Researcher: Which surface of the target does the binder cover?

Modeller: A mostly helical patch, with adjoining loops, on a HEAT repeat domain-containing protein from Cyanobacteriota. All structures and binding effects here are computed, not measured.

Researcher: The target sequence, possibly a single domain of that protein, is: MTIVTSEEIAQFRSKLSNYPEAMKALDVIEDCEGDLEDAAISLAINAGQQPQRENSEWLDALARKCRAVICQKELRQDLLQNSYSSVFRYLIETPLLPKILVAPVLMYVVSQGVNSFCEPLDSKL

The starting design, a 65-residue minibinder, is: SKIEKLREYMLDEFNEAPKEGDSYEVFEIEVKFLIKLFKGEDKKQAKKLGDEVLKEYKKILKEMQ

Predicted complex (target, then binder):
């Protein structure tokens, strides 16, 4: 379970204000009182996805699919500096995720710690 | 070696991925991004490994129909 604060939501709103998919996702995250997993499930259902309710780590599984993209040196550095729009644009233009799920995944990765999230690839590369 | 570590990573991702519906396209894209992390001769080997894993994924999807 990953709960983000109102301050984190506001930061993402400020940085991603040009992306309607991000703004809609952040509205849902706020409505879920910062619960990223509940928000992502709600967004996925509305987007016609079939989230696996038997796997409580569904959001983590989505983030894992994006690890090779997120952990590239330039994008990782952007996230470490709280600069989210380049990573968001890169992900929203790939079919790795439904567009509406990119913001929750990014917030999840930042909440986990970007370097900790990338560690499984760092030892291989 | 880097390729053996990539094999372990791809197998973990393969085991975790759903084998149903349109999941192949998403898994294929993930494999392609992993291959992009390599250069030169290592990239050729990573591509061969990726092709093998994708072939097995399709085989499982076909068997489930």
């Amino acid at each position: 379970m990953t709960i983000v604060t109102s301050e984190e939501i506001a930061q993402f709103r400020s940085k991603l204000s040009n992306y309607p998919e991000a703004m809609k996702a952040l509205d849902v995250i706020e409505d879920c009182e910062g619960d990223l997993e509940d928000a992502a499930i709600s967004l996925a259902i509305n987007a016609g996805q079939q989230p696996q309710r038997e796997n409580s780590e569904w959001l983590d599984a989505l983030a894992r699919k994006c690890r090779a993209v997120i952990c590239q040196k330039e994008l990782r550095q952007d996230l470490l500096q709280n600069s989210y729009s380049s990573v968001f644009r890169y992900l929203i233009e790939t079919p790795l995720l439904p567009k509406i799920l990119v913001a929750p995944v990014l917030m999840y990765v930042v909440s986990q710690g970007v370097n900790s999230f990338c560690e499984p690839l760092d030892s291989k590369l | 070696s880097k390729i053996e570590k990539l094999r372990e990573y791809m197998l973990d991702e393969f085991n975790e991925a759903p084998k149903e519906g349109d999941s192949y396209e998403v898994f294929e894209i993930e494999v392609k991004f992993l291959i992009k992390l390599f250069k030169g001769e290592d990239k050729k080997q990573a591509k061969k490994l990726g092709d093998e894993v994708l072939k097995e994924y399709k085989k499982i999807l076909k068997e489930m129909q």

Each step makes swaps in the best binder so far, the baseline. How do you rate K to D at position 2 with Y to M at position 9?

Modeller: Both sit in helix 1. The starting design cannot be placed reliably on the target, so their contacts are unknown. The pair is predicted to be harmful. The variant's placement is also uncertain, and neither swap can be blamed alone.

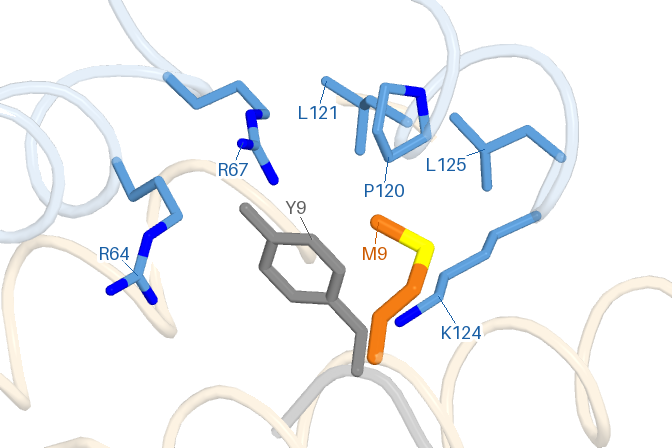
Y to M at position 9, with the old side chain gray, the new one orange, and target residues including R67, L121 and K124 blue. The close-ups each come from a single predicted structure, whose polar contacts are dashed; the description keeps to bonds found in a majority of the models.

Researcher: Does E to L at position 13, with F to V at position 33, outperform the baseline?

Modeller: The binder's E13 is in helix 1 and F33 in helix 2, with no known partners. No, the variant is predicted to underperform. It gives up a charge and an aromatic ring, but no dependable pose shows which matters.

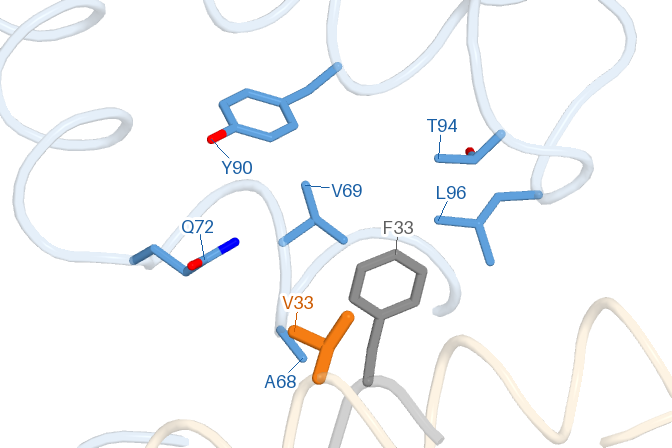
F to V at position 33, with target V69, Y90 and L96.

Researcher: Which binds more tightly, the baseline or F to Q at position 38?

Modeller: The binder's F38 is a loop residue with unresolved contacts. The baseline does, by prediction. Glutamine is polar, so lost hydrophobic surface may be the cost, though the variant's contacts are unresolved too.

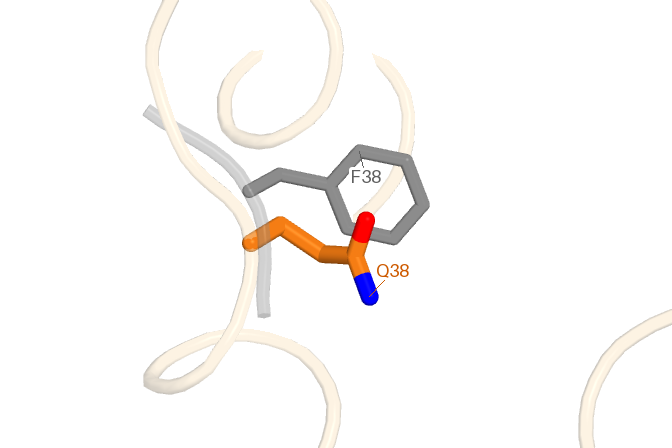
F to Q at position 38, with no target residue near enough to draw.

Researcher: How do you rate Y to I at position 9?

Modeller: This replaces the helix 1 tyrosine alone, its partners still unknown. The predicted effect is harmful. No trustworthy pose emerges, but isoleucine, like methionine, lacks the ring and hydroxyl, and either could matter.

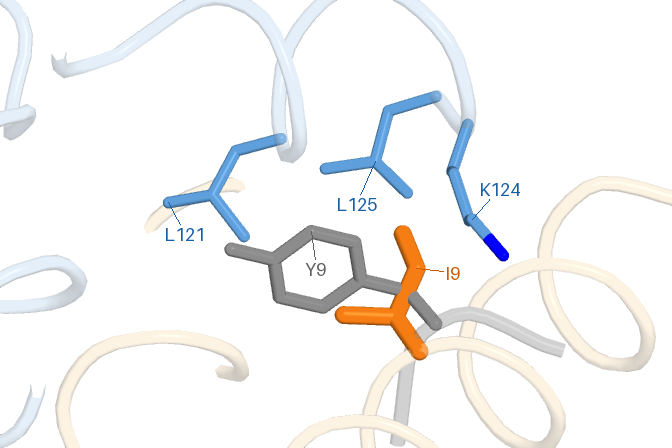
Y to I at position 9, with target L121, K124 and L125.

Researcher: Does E to Q at position 13, with E to W at position 30, beat the baseline?

Modeller: These glutamates, in helices 1 and 2, have no assignable contacts. No, weaker binding is expected. The pose remains uncertain, although shedding negative charge might be unhelpful near a patch bearing arginines and lysines.

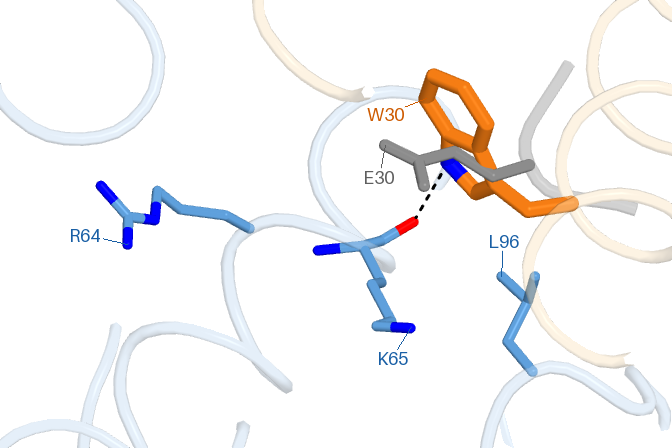
E to W at position 30, with target R64, K65 and L96.

Researcher: Compare E to L at position 13 alone with the baseline. Which binds more tightly?

Modeller: This isolates an earlier swap, at a glutamate whose partners are undetermined. The baseline is predicted to be tighter. There are no reliable new contacts, but leucine and glutamine both remove the charge, suggesting that the acid is useful.

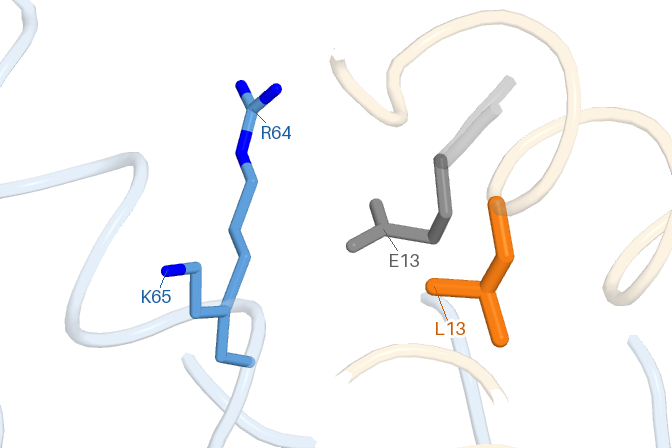
E to L at position 13, with target R64 and K65.

Researcher: Rate D to N at position 12 with E to W at position 30.

Modeller: One acid comes from each of the first two helices, neither with established contacts. The predictions call this harmful. With no settled pose, I cannot separate the lost charges from the bulk of tryptophan.

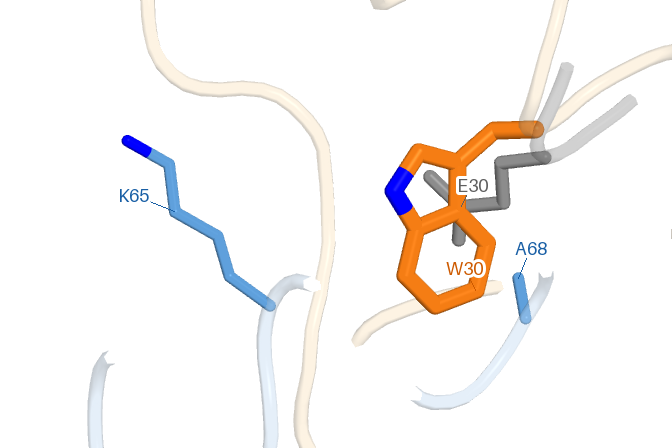
E to W at position 30, with target K65 and A68.

Researcher: Does L to V at position 37, with F to I at position 38, outperform the baseline?

Modeller: They lie where helix 2 runs into a loop, their target neighbours uncertain. No, it is modelled as weaker. Placement stays unreliable, but both replacements are smaller and branch near the backbone, which could impair packing.

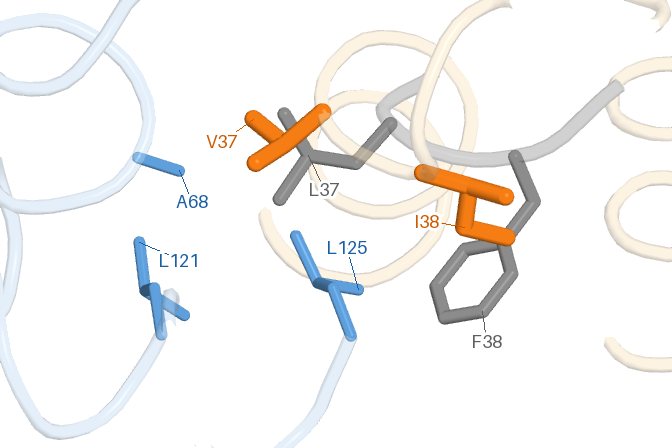
L to V at position 37 and F to I at position 38, with target A68, L121 and L125.

Researcher: Which is tighter, the baseline or K to Y at position 2 with Y to M at position 9?

Modeller: Neither helix 1 residue has a defined partner. The prediction favors the baseline. The variant has no clear pose, and adding a tyrosine near the start of the helix apparently does not compensate for removing one further along.

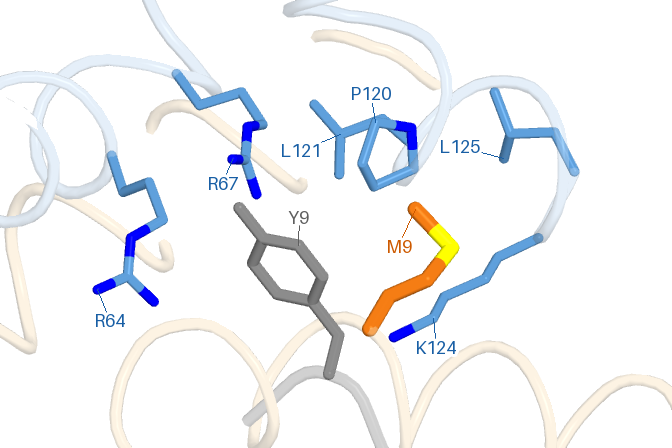
Y to M at position 9, with target R67, P120 and L121.

Researcher: How do you rate K to E at position 2 with Y to M at position 9?

Modeller: The same residues change, with the same unknown contacts. Harmful, according to the prediction, and no pose explains it. Methionine is common to all three pairings, making it a suspect, but it never appears alone.

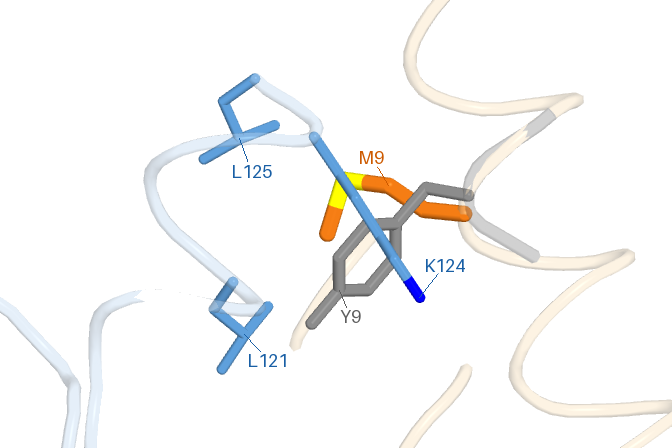
Y to M at position 9, with target L121, K124 and L125.

Researcher: Does I to A at position 29 beat the baseline?

Modeller: The binder's I29 sits in helix 2, its contacts unresolved. Yes, predicted binding improves greatly. The binder now takes a well-defined position, with A29 nestled against the target's P95 and L96. That loop probably leaves too little room for isoleucine, while a methyl group lets the helix approach. Alanine also favors helix formation. This variant becomes the baseline.

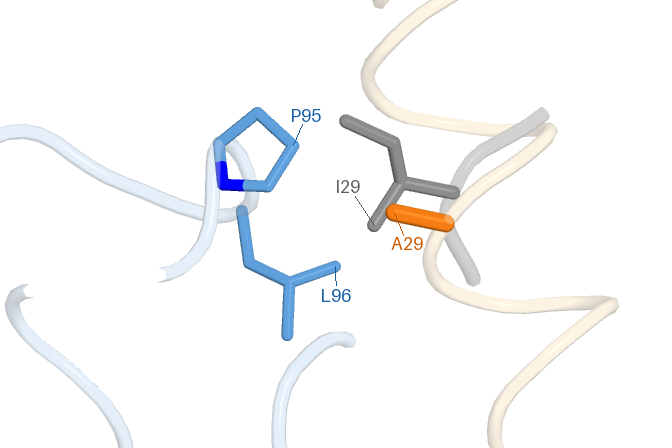
I to A at position 29, with target P95 and L96.

Researcher: Which binds more tightly, that baseline or L to V at position 37?

Modeller: The binder's L37 rests against target A68, L121 and L125. The baseline is expected to be tighter. Valine retains only the contact with L125, probably because it is too short to span this hydrophobic patch.

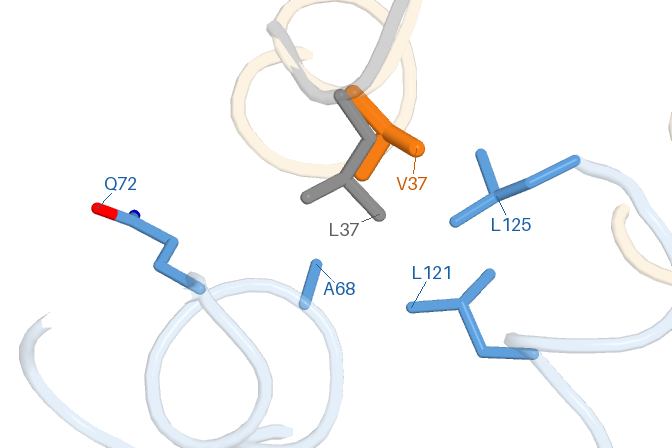
L to V at position 37, with target A68, L121 and L125.

Researcher: Rate D to E at position 22.

Modeller: The binder's D22, in a loop, lies against target K65 and forms a salt bridge with it. The swap is predicted to be harmful. Glutamate keeps both interactions, but the binder's E20 loses contact with target A61. The longer side chain may preserve the bridge by displacing its neighbours.

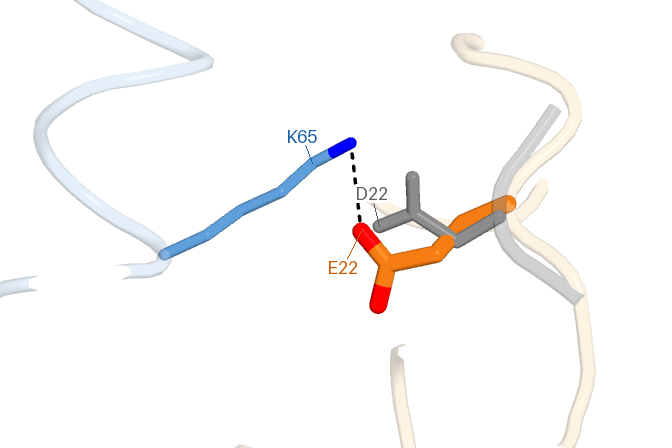
D to E at position 22, with target K65.

Researcher: Does E to M at position 20, with F to E at position 33, outperform the baseline?

Modeller: The binder's E20, in helix 1, touches target A61 and R53 and forms a salt bridge with the latter. Its F33 contacts target A68, V69, Y90, T94 and L96. Yes, the pair is predicted to bind better, and both swaps join the baseline.

M20 now lies against target W58, A61 and L62, a nonpolar patch that should suit methionine. The binder's E33 still touches target V69 and Y90, and hydrogen bonds to Q72 and Y90, which phenylalanine cannot do. Either swap, or both, could supply the gain.

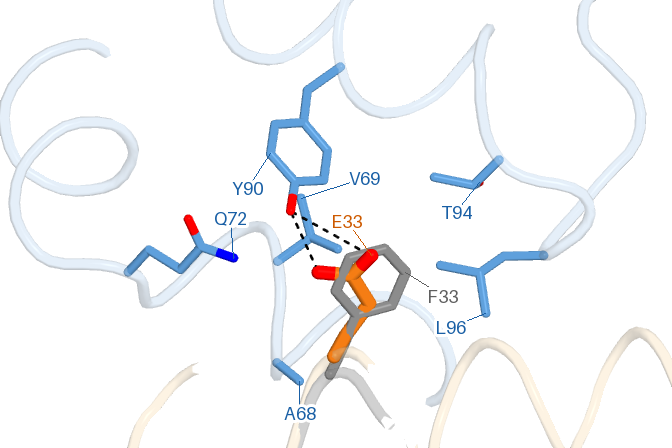
F to E at position 33, with target V69, Q72 and Y90.

Researcher: Which is tighter, this baseline or E to W at position 8 with D to Q at position 22?

Modeller: The binder's E8, in helix 1, forms a salt bridge with target K124, as its D22 does with target K65. The baseline is predicted to be tighter. Tryptophan finds no lasting partner, glutamine touches K65 without the bridge, and the binder's E16 leaves target R64. Losing the charge pairs is the likely cost.

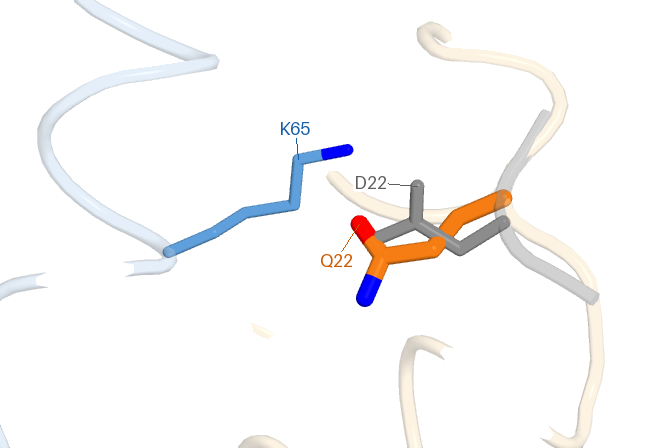
D to Q at position 22, with target K65.

Researcher: How do you rate K to E at position 5 with E to K at position 8?

Modeller: In helix 1, the binder's K5 leans on target K124, the lysine that its E8 pairs with. The predicted effect is neutral, so the baseline stays. E5 keeps the contact and takes over the salt bridge, while K8 has no stable partner. An acid on either helical turn seems to serve.

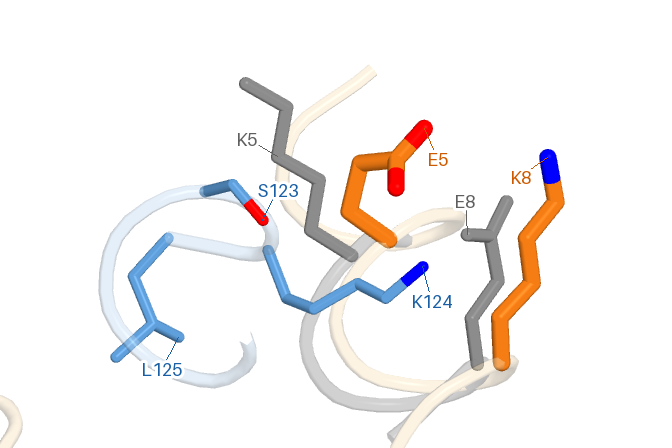
K to E at position 5 and E to K at position 8, with target S123, K124 and L125.

Researcher: Does L to R at position 11, with E to Q at position 30, beat the baseline?

Modeller: The binder's L11, in helix 1, makes no consistent target contact, and its E30 only grazes target R64, K65 and L96. No, predicted binding is on par, and neither swap is kept. Arginine also finds no regular partner, while glutamine settles against K65. Both positions appear peripheral.

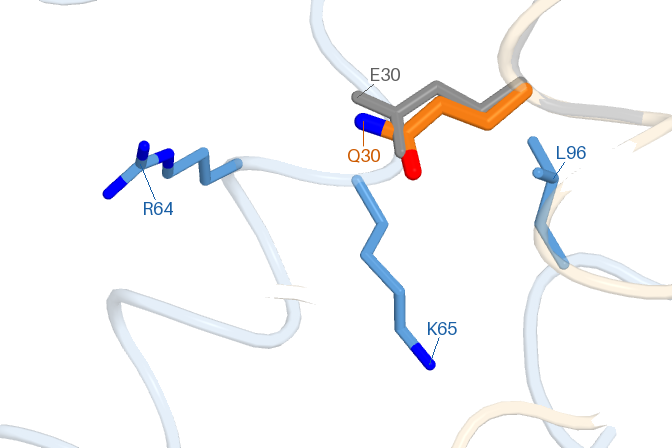
E to Q at position 30, with target R64, K65 and L96.

Researcher: Which binds more tightly, the baseline or R to K at position 7 with L to F at position 37?

Modeller: The binder's R7, in helix 1, has no persistent target partner, while its L37 meets target A68, L121 and L125. Neither; they are computed to be about equivalent, and the baseline stays. Lysine remains unengaged. Phenylalanine keeps leucine's contacts and adds target C71 and Q72, and the binder's E33 reaches A68. Leucine may already fill the patch adequately.

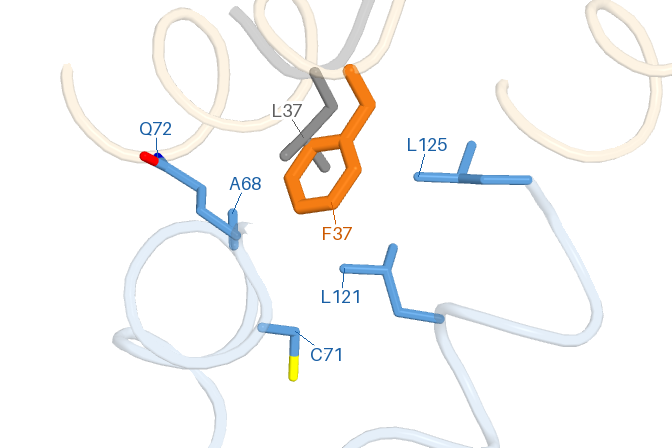
L to F at position 37, with target A68, C71, Q72, L121 and L125.

Researcher: Rate D to Y at position 12 with E to Y at position 13.

Modeller: The binder's D12 just brushes target R64, while its E13 lies along that arginine and forms a salt bridge. The pair is predicted to be very harmful. Y12 hydrogen bonds to R64 and Y13 to its backbone, but the bridge is gone. The binder's E16 and D22 lose their packing against target R64 and K65 respectively, although its M20 gains K65 and its E30 gains L96. Two bulky, neutral rings probably suit this basic stretch poorly.

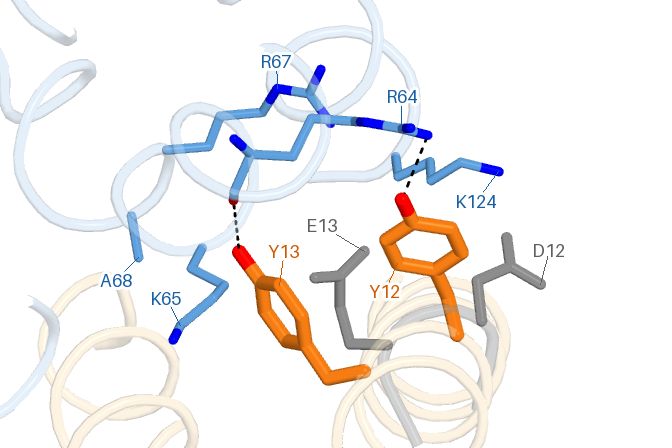
D to Y at position 12 and E to Y at position 13, with target R64, K65 and R67.

Researcher: Which design is best overall?

Modeller: The one carrying I to A at position 29, E to M at position 20 and F to E at position 33. It has a confidently modelled interface and is predicted to bind far better than the start.

Its sequence is: SKIEKLREYMLDEFNEAPKMGDSYEVFEAEVKELIKLFKGEDKKQAKKLGDEVLKEYKKILKEMQ

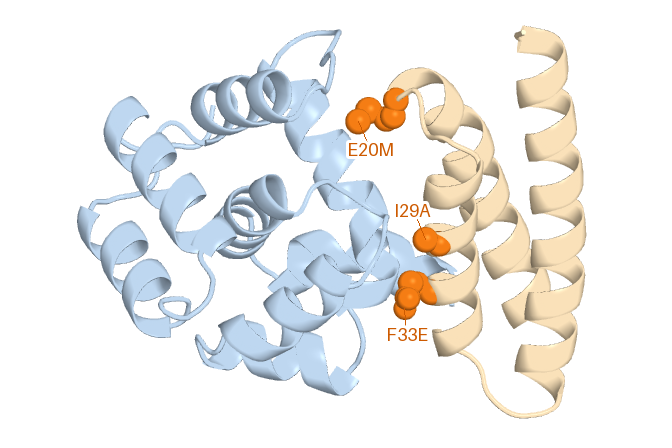
The whole final complex, with the target pale blue, the binder pale orange, and side chains that differ from the start as orange spheres.

Researcher: What does this target want from a binder?

Modeller: The predictions most clearly favor a small side chain at binder position 29, against the target's P95 and L96, which binder E25 and V26 help cover. They favor leucine or phenylalanine at 37 to span target A68, L121 and L125, supported by binder L34 and F38. Tyrosine at 9 hydrogen bonds to target R67 and rests on L121 and K124. Methionine at 20, on the nonpolar patch around target W58, and glutamate at 33, bonding to target Q72 and Y90, are favored as a pair.

They also favor acids facing the target's basic residues: glutamate at 13 for R64, aspartate at 22 for K65, and glutamate at 8 or 5 for K124. They argue against bulk at 29, a shorter side chain at 37, a longer one at 22, removing the rings at 9 and 38, and giving up those salt bridges.